Mutating a nanobody against a conserved archaeal protein

The starting design is a nanobody that rests all three CDR loops on helices and adjoining loops of its target, a conserved protein from Sulfolobus acidocaldarius.

Target: MIRFTVCKDFPSHIKNQVWQIASDVKRMTEFWRGIKELNVVKNGDFYEGSVHFAFPASGKIRIEIENSLVRLVYLSGPMKGTQEISINETKLCSNWNVKLNFPYLLFERWIRDHFEQGARNALKRIVDSVQDSS

Starting nanobody: QVQLVESGGGLVQPGGSLRLSCAASRSVSSFLYAGWYRQAPGKERESVASHFPLDYTEYADSVKGRFTISRDNAKNTVYLQMNSLKPEDTAVYYCTTLEYDEDPSSWGQGTQVTVSS

Co-folded model of the target and the binder:
């Protein structure tokens, strides 16, 4: 089981701009570079489709959008579980709760490091994109 | 940012052998994943061989038993040994690595493998 939370601080006056970027499903692969390709369509209140990872694995995904929360639900492929992107007045956070499938379970320590550093980088890219464009 | 340079391609007859090399600008011992992909004209790029930690390897069904991926940490190099080559192995071969969320657009020019009688 891979469980962790990482956060990036930002000045509170840019919160709405940060969230507009962070919750934009169409731009997700620009910031989340551990995702090579995201092929989803809106189906009612959520998006669903396929995800292709930077290493050669793919799966089914659902993306649920709520007020101040985006939940990525990994349904099949290298893992099952959730990654939640959330925001408050000063922090953009990524919260992971996923179980690896065989054979990736054998390398859980390396994959945890990959996901954790990837999330730190993605949050930084999102916040920096708002601050650099101002 | 990792720089990757593929080499070792060429023209060989069916049944021949080639060894491809992928020289990395940083240590390959820390990579979560190192892999070889290939792309034939008019086809999508496909994974051929993958090397994970603890020397765990995966291969496309079409190359199992004929191809072997390895890492040489001392030379910062990933290899693909290709034996019993067939005309359907003709493609441009690319290497890639994944330490963290390194950009998948790090694809190089690749190295051409042509298997023809």
């Amino acid at each position: 089981m891979i469980r962790f939370t990482v956060c990036k601080d930002f000045p509170s006056h840019i919160k709405n701009q940060v969230w507009q970027i962070a919750s934009d499903v169409k731009r997700m692969t620009e910031f989340w570079r551990g995702i090579k390709e995201l092929n989803v369509v809106k189906n009612g209140d959520f998006y669903e489709g396929s995800v292709h990872f930077a290493f050669p694995a793919s799966g089914k995904i659902r993306i649920e959008i709520e007020n101040s929360l985006v939940r990525l639900v990994y349904l099949s492929g290298p893992m099952k579980g959730t990654q939640e992107i959330s925001i408050n007045e000063t922090k953009l956070c990524s919260n992971w709760n996923v179980k690896l499938n065989f054979p990736y379970l054998l390398f859980e320590r390396w994959i945890r490091d990959h996901f954790e550093q990837g999330a730190r980088n993605a949050l930084k890219r999102i916040v920096d994109s708002v601050q650099d464009s101002s | 940012q990792v720089q990757l340079v593929e080499s070792g391609g060429g023209l060989v007859q069916p049944g021949g052998s080639l060894r491809l090399s992928c020289a990395a600008s940083r240590s390959v011992s820390s990579f979560l994943y190192a892999g070889w992909y290939r792309q034939a004209p008019g086809k999508e790029r496909e994974s051929v061989a993958s090397h994970f930690p603890l020397d765990y390897t995966e291969y496309a069904d079409s190359v199992k038993g004929r191809f072997t991926i390895s890492r040489d940490n001392a030379k910062n190099t990933v290899y693909l040994q290709m034996n019993s080559l067939k005309p359907e192995d003709t493609a441009v071969y690319y290497c890639t690595t994944l330490e963290y969320d390194e950009d998948p657009s790090s694809w190089g020019q690749g190295t051409q493998v042509t298997v023809s009688s």

Numbering is sequential along each chain, with no antibody scheme. All structures and effects on binding here are computed, not measured.

The starting contact is largely hydrophobic. In CDR1, binder L32 lies against target W110, I111 and H114, and Y33 against target F55 and P56. Binder F52, P53, L54 and Y56 in CDR2 gather around target F107 and W110. In CDR3, L98 meets target A54, F55 and H114, while Y100 touches target D113 and makes a backbone hydrogen bond to H114. This design is the first baseline. Each variant mutates the current baseline and replaces it only if it does better.

Note on Y33F+D101L: predicted binding goes down. Binder F33 keeps the tyrosine's contacts, and L101 reaches target F55, H114 and F115, where the aspartate only grazed the surface. The contacts do not explain the loss.

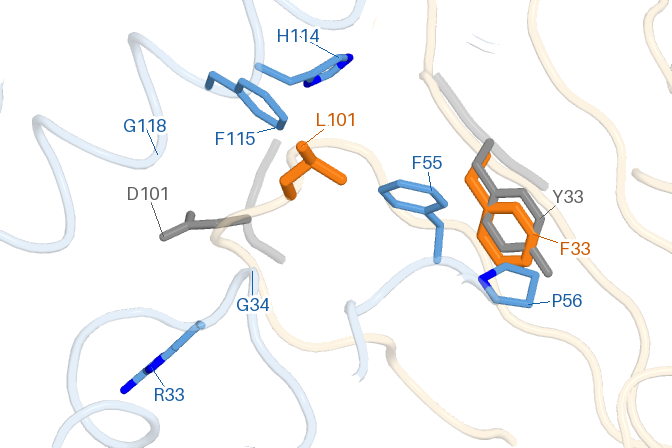
Y33F+D101L near target F55, P56, H114 and F115, with old side chains gray, new ones orange and target residues blue. Here and below, any dashes link polar atoms that lie close in one sampled model; some don't hold up in repeat predictions, and the text doesn't count them.

The Y100R variant is predicted to keep about the baseline's affinity, and is not adopted. The arginine touches target W110 and forms a salt bridge with D113, but also approaches the positive target R109. Attraction and repulsion may roughly cancel in this setting.

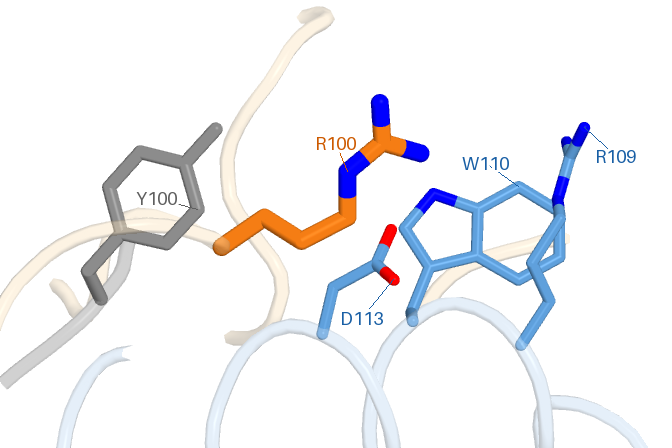
Y100R with target R109, W110 and D113, the old binder overlaid on the new pose.

With Y33K+Y100V, the binder is expected to hold the target far less avidly. Neither new residue keeps a stable contact, and binder L54 leaves target W110. A charged lysine seems a poor match for target F55 and P56, though the two mutations cannot be separated.

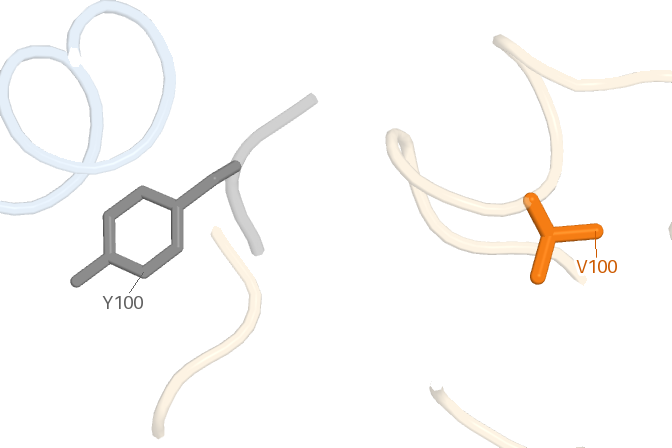
Y100V, the old binder overlaid on the new pose, with no target residue near enough to draw.

When P104E is modeled, the complex is stabilized, making this the new baseline. The CDR3 proline only brushed target R33 and A54, whereas the glutamate forms a salt bridge with R33. Backbone hydrogen bonds also appear, from binder Y100 and E102 to target H114 and from binder D103 to target G34. Removing the rigid proline may let the loop settle while supplying a complementary charge.

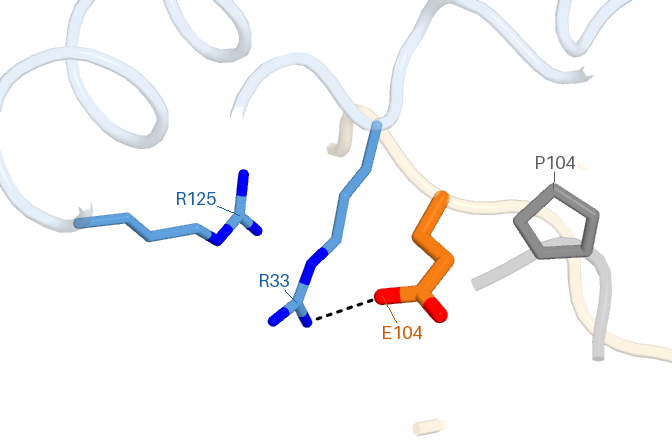
P104E with target R33 and R125, the old binder overlaid on the new pose.

Note on D103E: computed binding drops. Both acids hydrogen-bond to target N121 and pair with R125, but the glutamate loses the backbone bond to target G34 and leans on R33. The shorter side chain probably fits this site better.

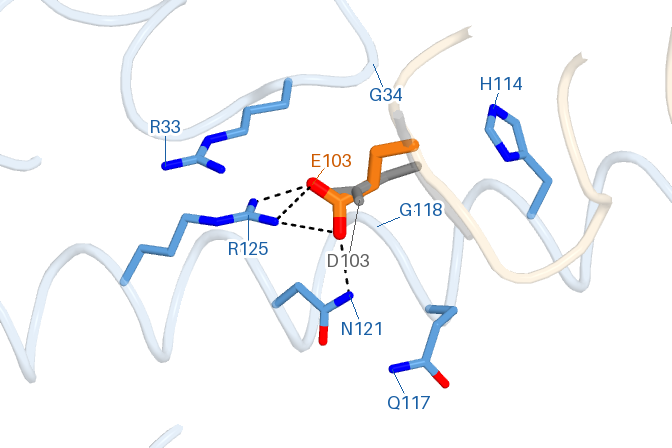
D103E among target R33, G34, G118, N121 and R125.

The D103N variant is predicted to lose a great deal of affinity. Asparagine keeps the bond to target G34, but the salt bridge to R125 becomes a plain hydrogen bond and the N121 bond disappears. Binder Y100 also loses its backbone bond to target H114. Since size hardly changes, the negative charge appears to be what matters.

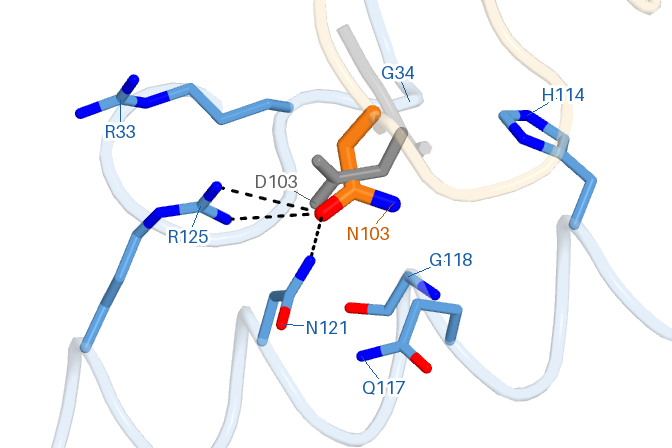
D103N among target G34, H114, N121 and R125.

With L98I+Y100R, the modeled binder holds the target more avidly, and the pair enters the baseline. Binder I98 stays on target A54 and F55 but leaves H114, and R100 adds a salt bridge to target D113. Elsewhere, binder F52 shifts from target P56 to F55 and E104 gains a salt bridge to target R125, although binder Y56 loses target L106 and D103 loses its bond to target G34. Y100R alone was neutral, which points to the isoleucine or the combination.

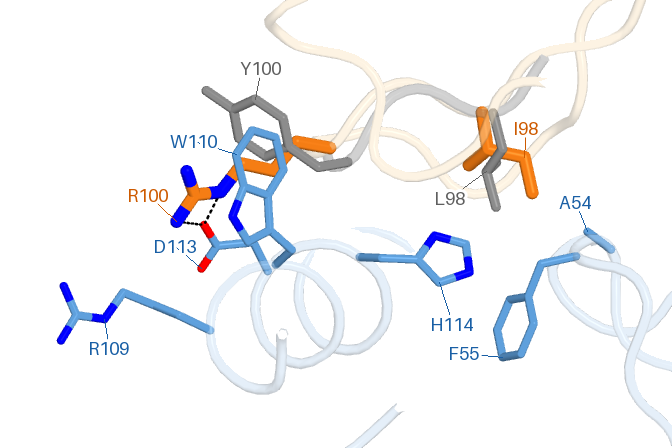
L98I+Y100R with target A54, F55, W110, D113 and H114.

When F52L+R100S is modeled, the complex is destabilized. Binder L52 keeps target F107 but no longer reaches F55 or Y104, and S100 gives up the salt bridge to target D113. Either loss could be responsible.

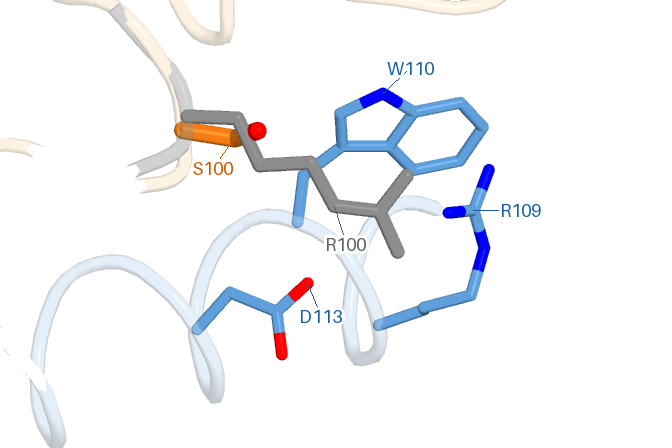
R100S beside target R109, W110 and D113.

Note on F31M+D101H: predicted binding rises, and both mutations are carried forward. In CDR1, M31 grazes target W110, where the phenylalanine had no lasting contact. Binder H101 settles against target D113, which the aspartate only skimmed. Removing an acid beside another acid plausibly helps, but neither mutation is tested alone.

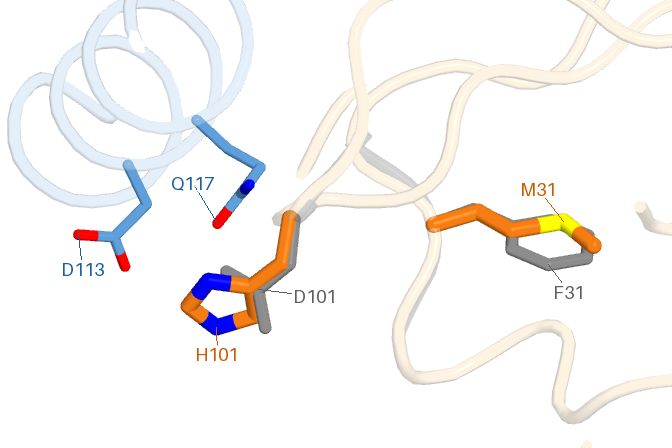
F31M+D101H, with target D113 and Q117 drawn.

The F52I variant is predicted to lose much of the baseline's affinity. Like leucine before it, isoleucine holds only target F107 and loses F55 and Y104. Binder L54 moves onto F107 without making up the difference. Spanning this aromatic cluster seems to take a ring.

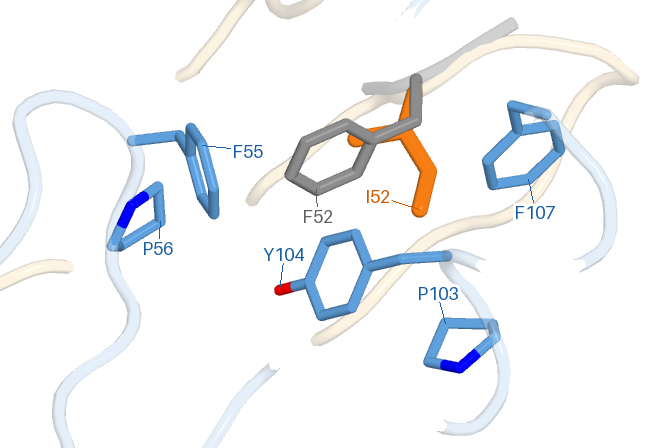
F52I facing target F55, Y104 and F107.

With Y33S, the binder is expected to bind less avidly. Serine scarcely reaches target F55 and P56, which the tyrosine covered. New contacts from binder F52 to target P56 and from binder E58 to target Y104 apparently do not replace that packing.

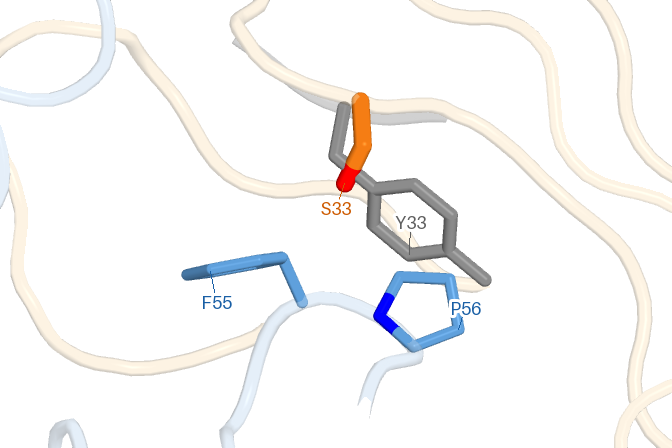
Y33S beside target F55 and P56.

When R100Y is modeled, the complex is strongly destabilized. The tyrosine keeps target W110 but loses both the D113 salt bridge and the H114 backbone bond, and binder H101 comes off target D113. These two residues were interchangeable at position 100 in the starting design, so the arginine's value seems to depend on the mutations made around it.

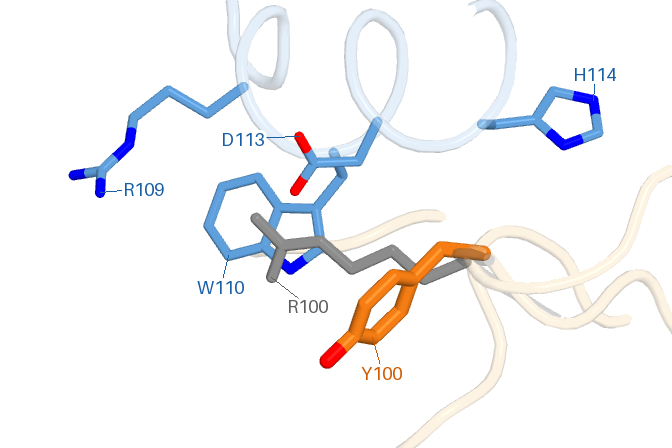
R100Y with target R109, W110, D113 and H114.

Note on Y33T+D103E: computed binding falls sharply. Binder T33 touches target P56 but not F55, and binder F52 also slips off F55. The new glutamate retains the links to target N121 and R125. D103E was already unfavorable alone, and uncovering target F55 may add to the cost.

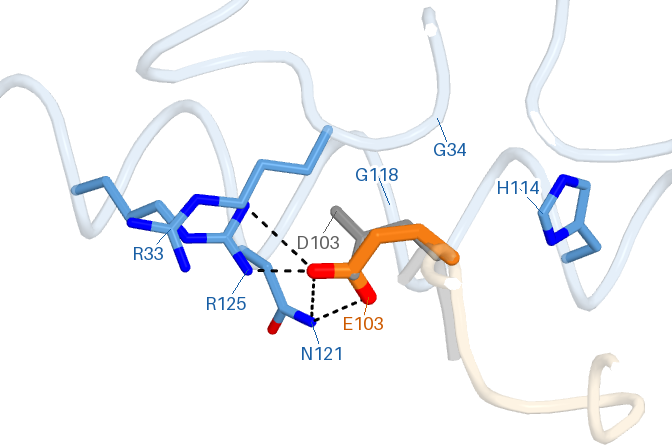
D103E among target R33, G34, N121 and R125.

The R100K+H101D variant is predicted to lose affinity. Although still positive, binder K100 only skims target D113 and H114, without the arginine's salt bridge or backbone bond. Binder D101 withdraws from target D113. Positive charge at 100 is evidently not enough here, though the restored acid next door may share the blame.

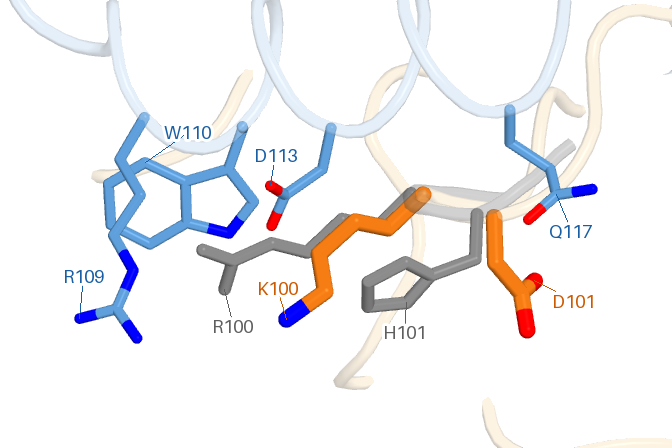
R100K+H101D near target R109, W110, D113 and Q117.

With Y33V+Y56W, the modeled binder holds the target less avidly. Binder V33 still touches target F55 and P56, and W56 adds target F102 and L106 to the tyrosine's contacts with P103 and F107. The wider contact does not explain the loss; the smaller residue at binder position 33 is one possible cause.

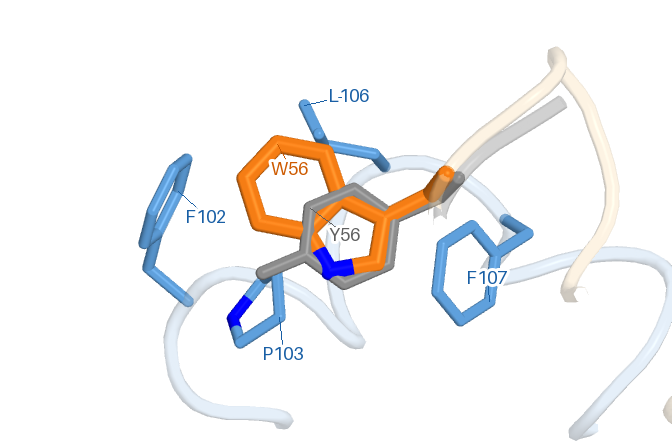
Y56W against target F102, P103, L106 and F107.

When S50R is modeled, the complex is destabilized. The CDR2 serine barely reached target P56, while the arginine lies against it and hydrogen-bonds to its backbone. Placing a bulky charge beside a hydrophobic patch may cost more than that bond returns.

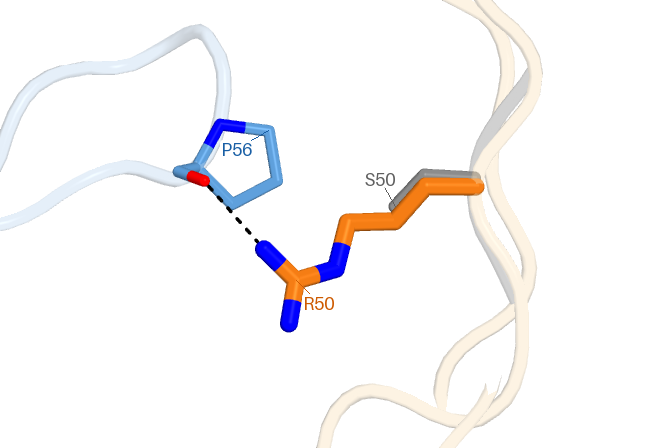
S50R next to target P56.

Note on I98L: predicted binding goes down. Leucine keeps target A54 and F55 and regains H114, and binder S105 gains a hydrogen bond to the backbone of target A54. Contacts alone do not account for this, but the reversion isolates a preference for isoleucine, perhaps because its branching suits the loop's shape.

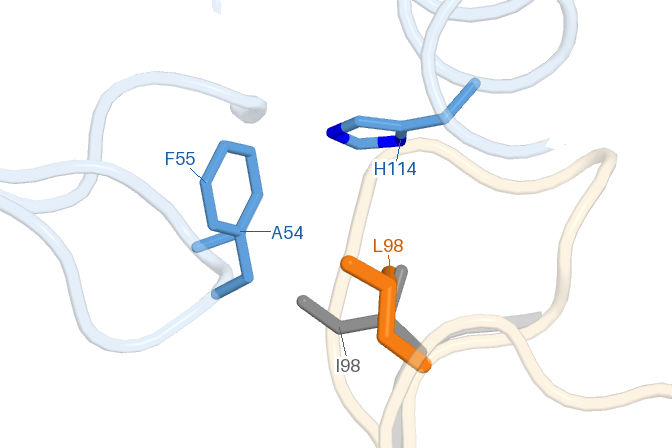
I98L with target A54, F55 and H114.

The best design overall carries F31M+L98I+Y100R+D101H+P104E. It is predicted to bind far better than the start, with a confidently modeled interface.

Final nanobody: QVQLVESGGGLVQPGGSLRLSCAASRSVSSMLYAGWYRQAPGKERESVASHFPLDYTEYADSVKGRFTISRDNAKNTVYLQMNSLKPEDTAVYYCTTIERHEDESSWGQGTQVTVSS

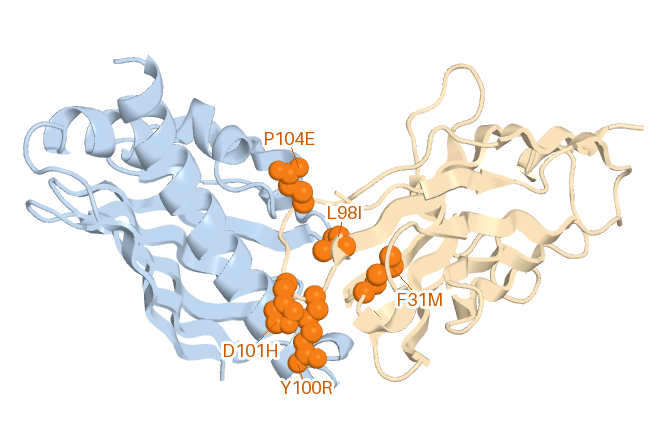
The final complex, with the target pale blue, the binder pale orange and side chains that differ from the start as orange spheres.

On the hydrophobic part of this target, the predictions favor phenylalanine at binder position 52 to span target F55, Y104 and F107, tyrosine at 33 over target F55 and P56, and isoleucine at 98 against target A54 and F55. Binder L32, P53 and Y56 complete the packing around target F107 and W110, although the first two are never varied.

On the polar part, they favor a CDR3 with complementary charges: a short acid at binder 103 for target N121 and R125, glutamate at 104 for target R33 and R125, and, in that setting, arginine at 100 for target D113. Backbone hydrogen bonds from binder 100 and 102 reach target H114. Binder H101 and M31 are supported only as a pair.

The predictions argue against aliphatic residues at binder 52, small or charged ones at 33, arginine at 50, and lengthening or neutralizing the acid at 103. Extra contacts are no guarantee, since several variants that touch more of the target are predicted to bind less well.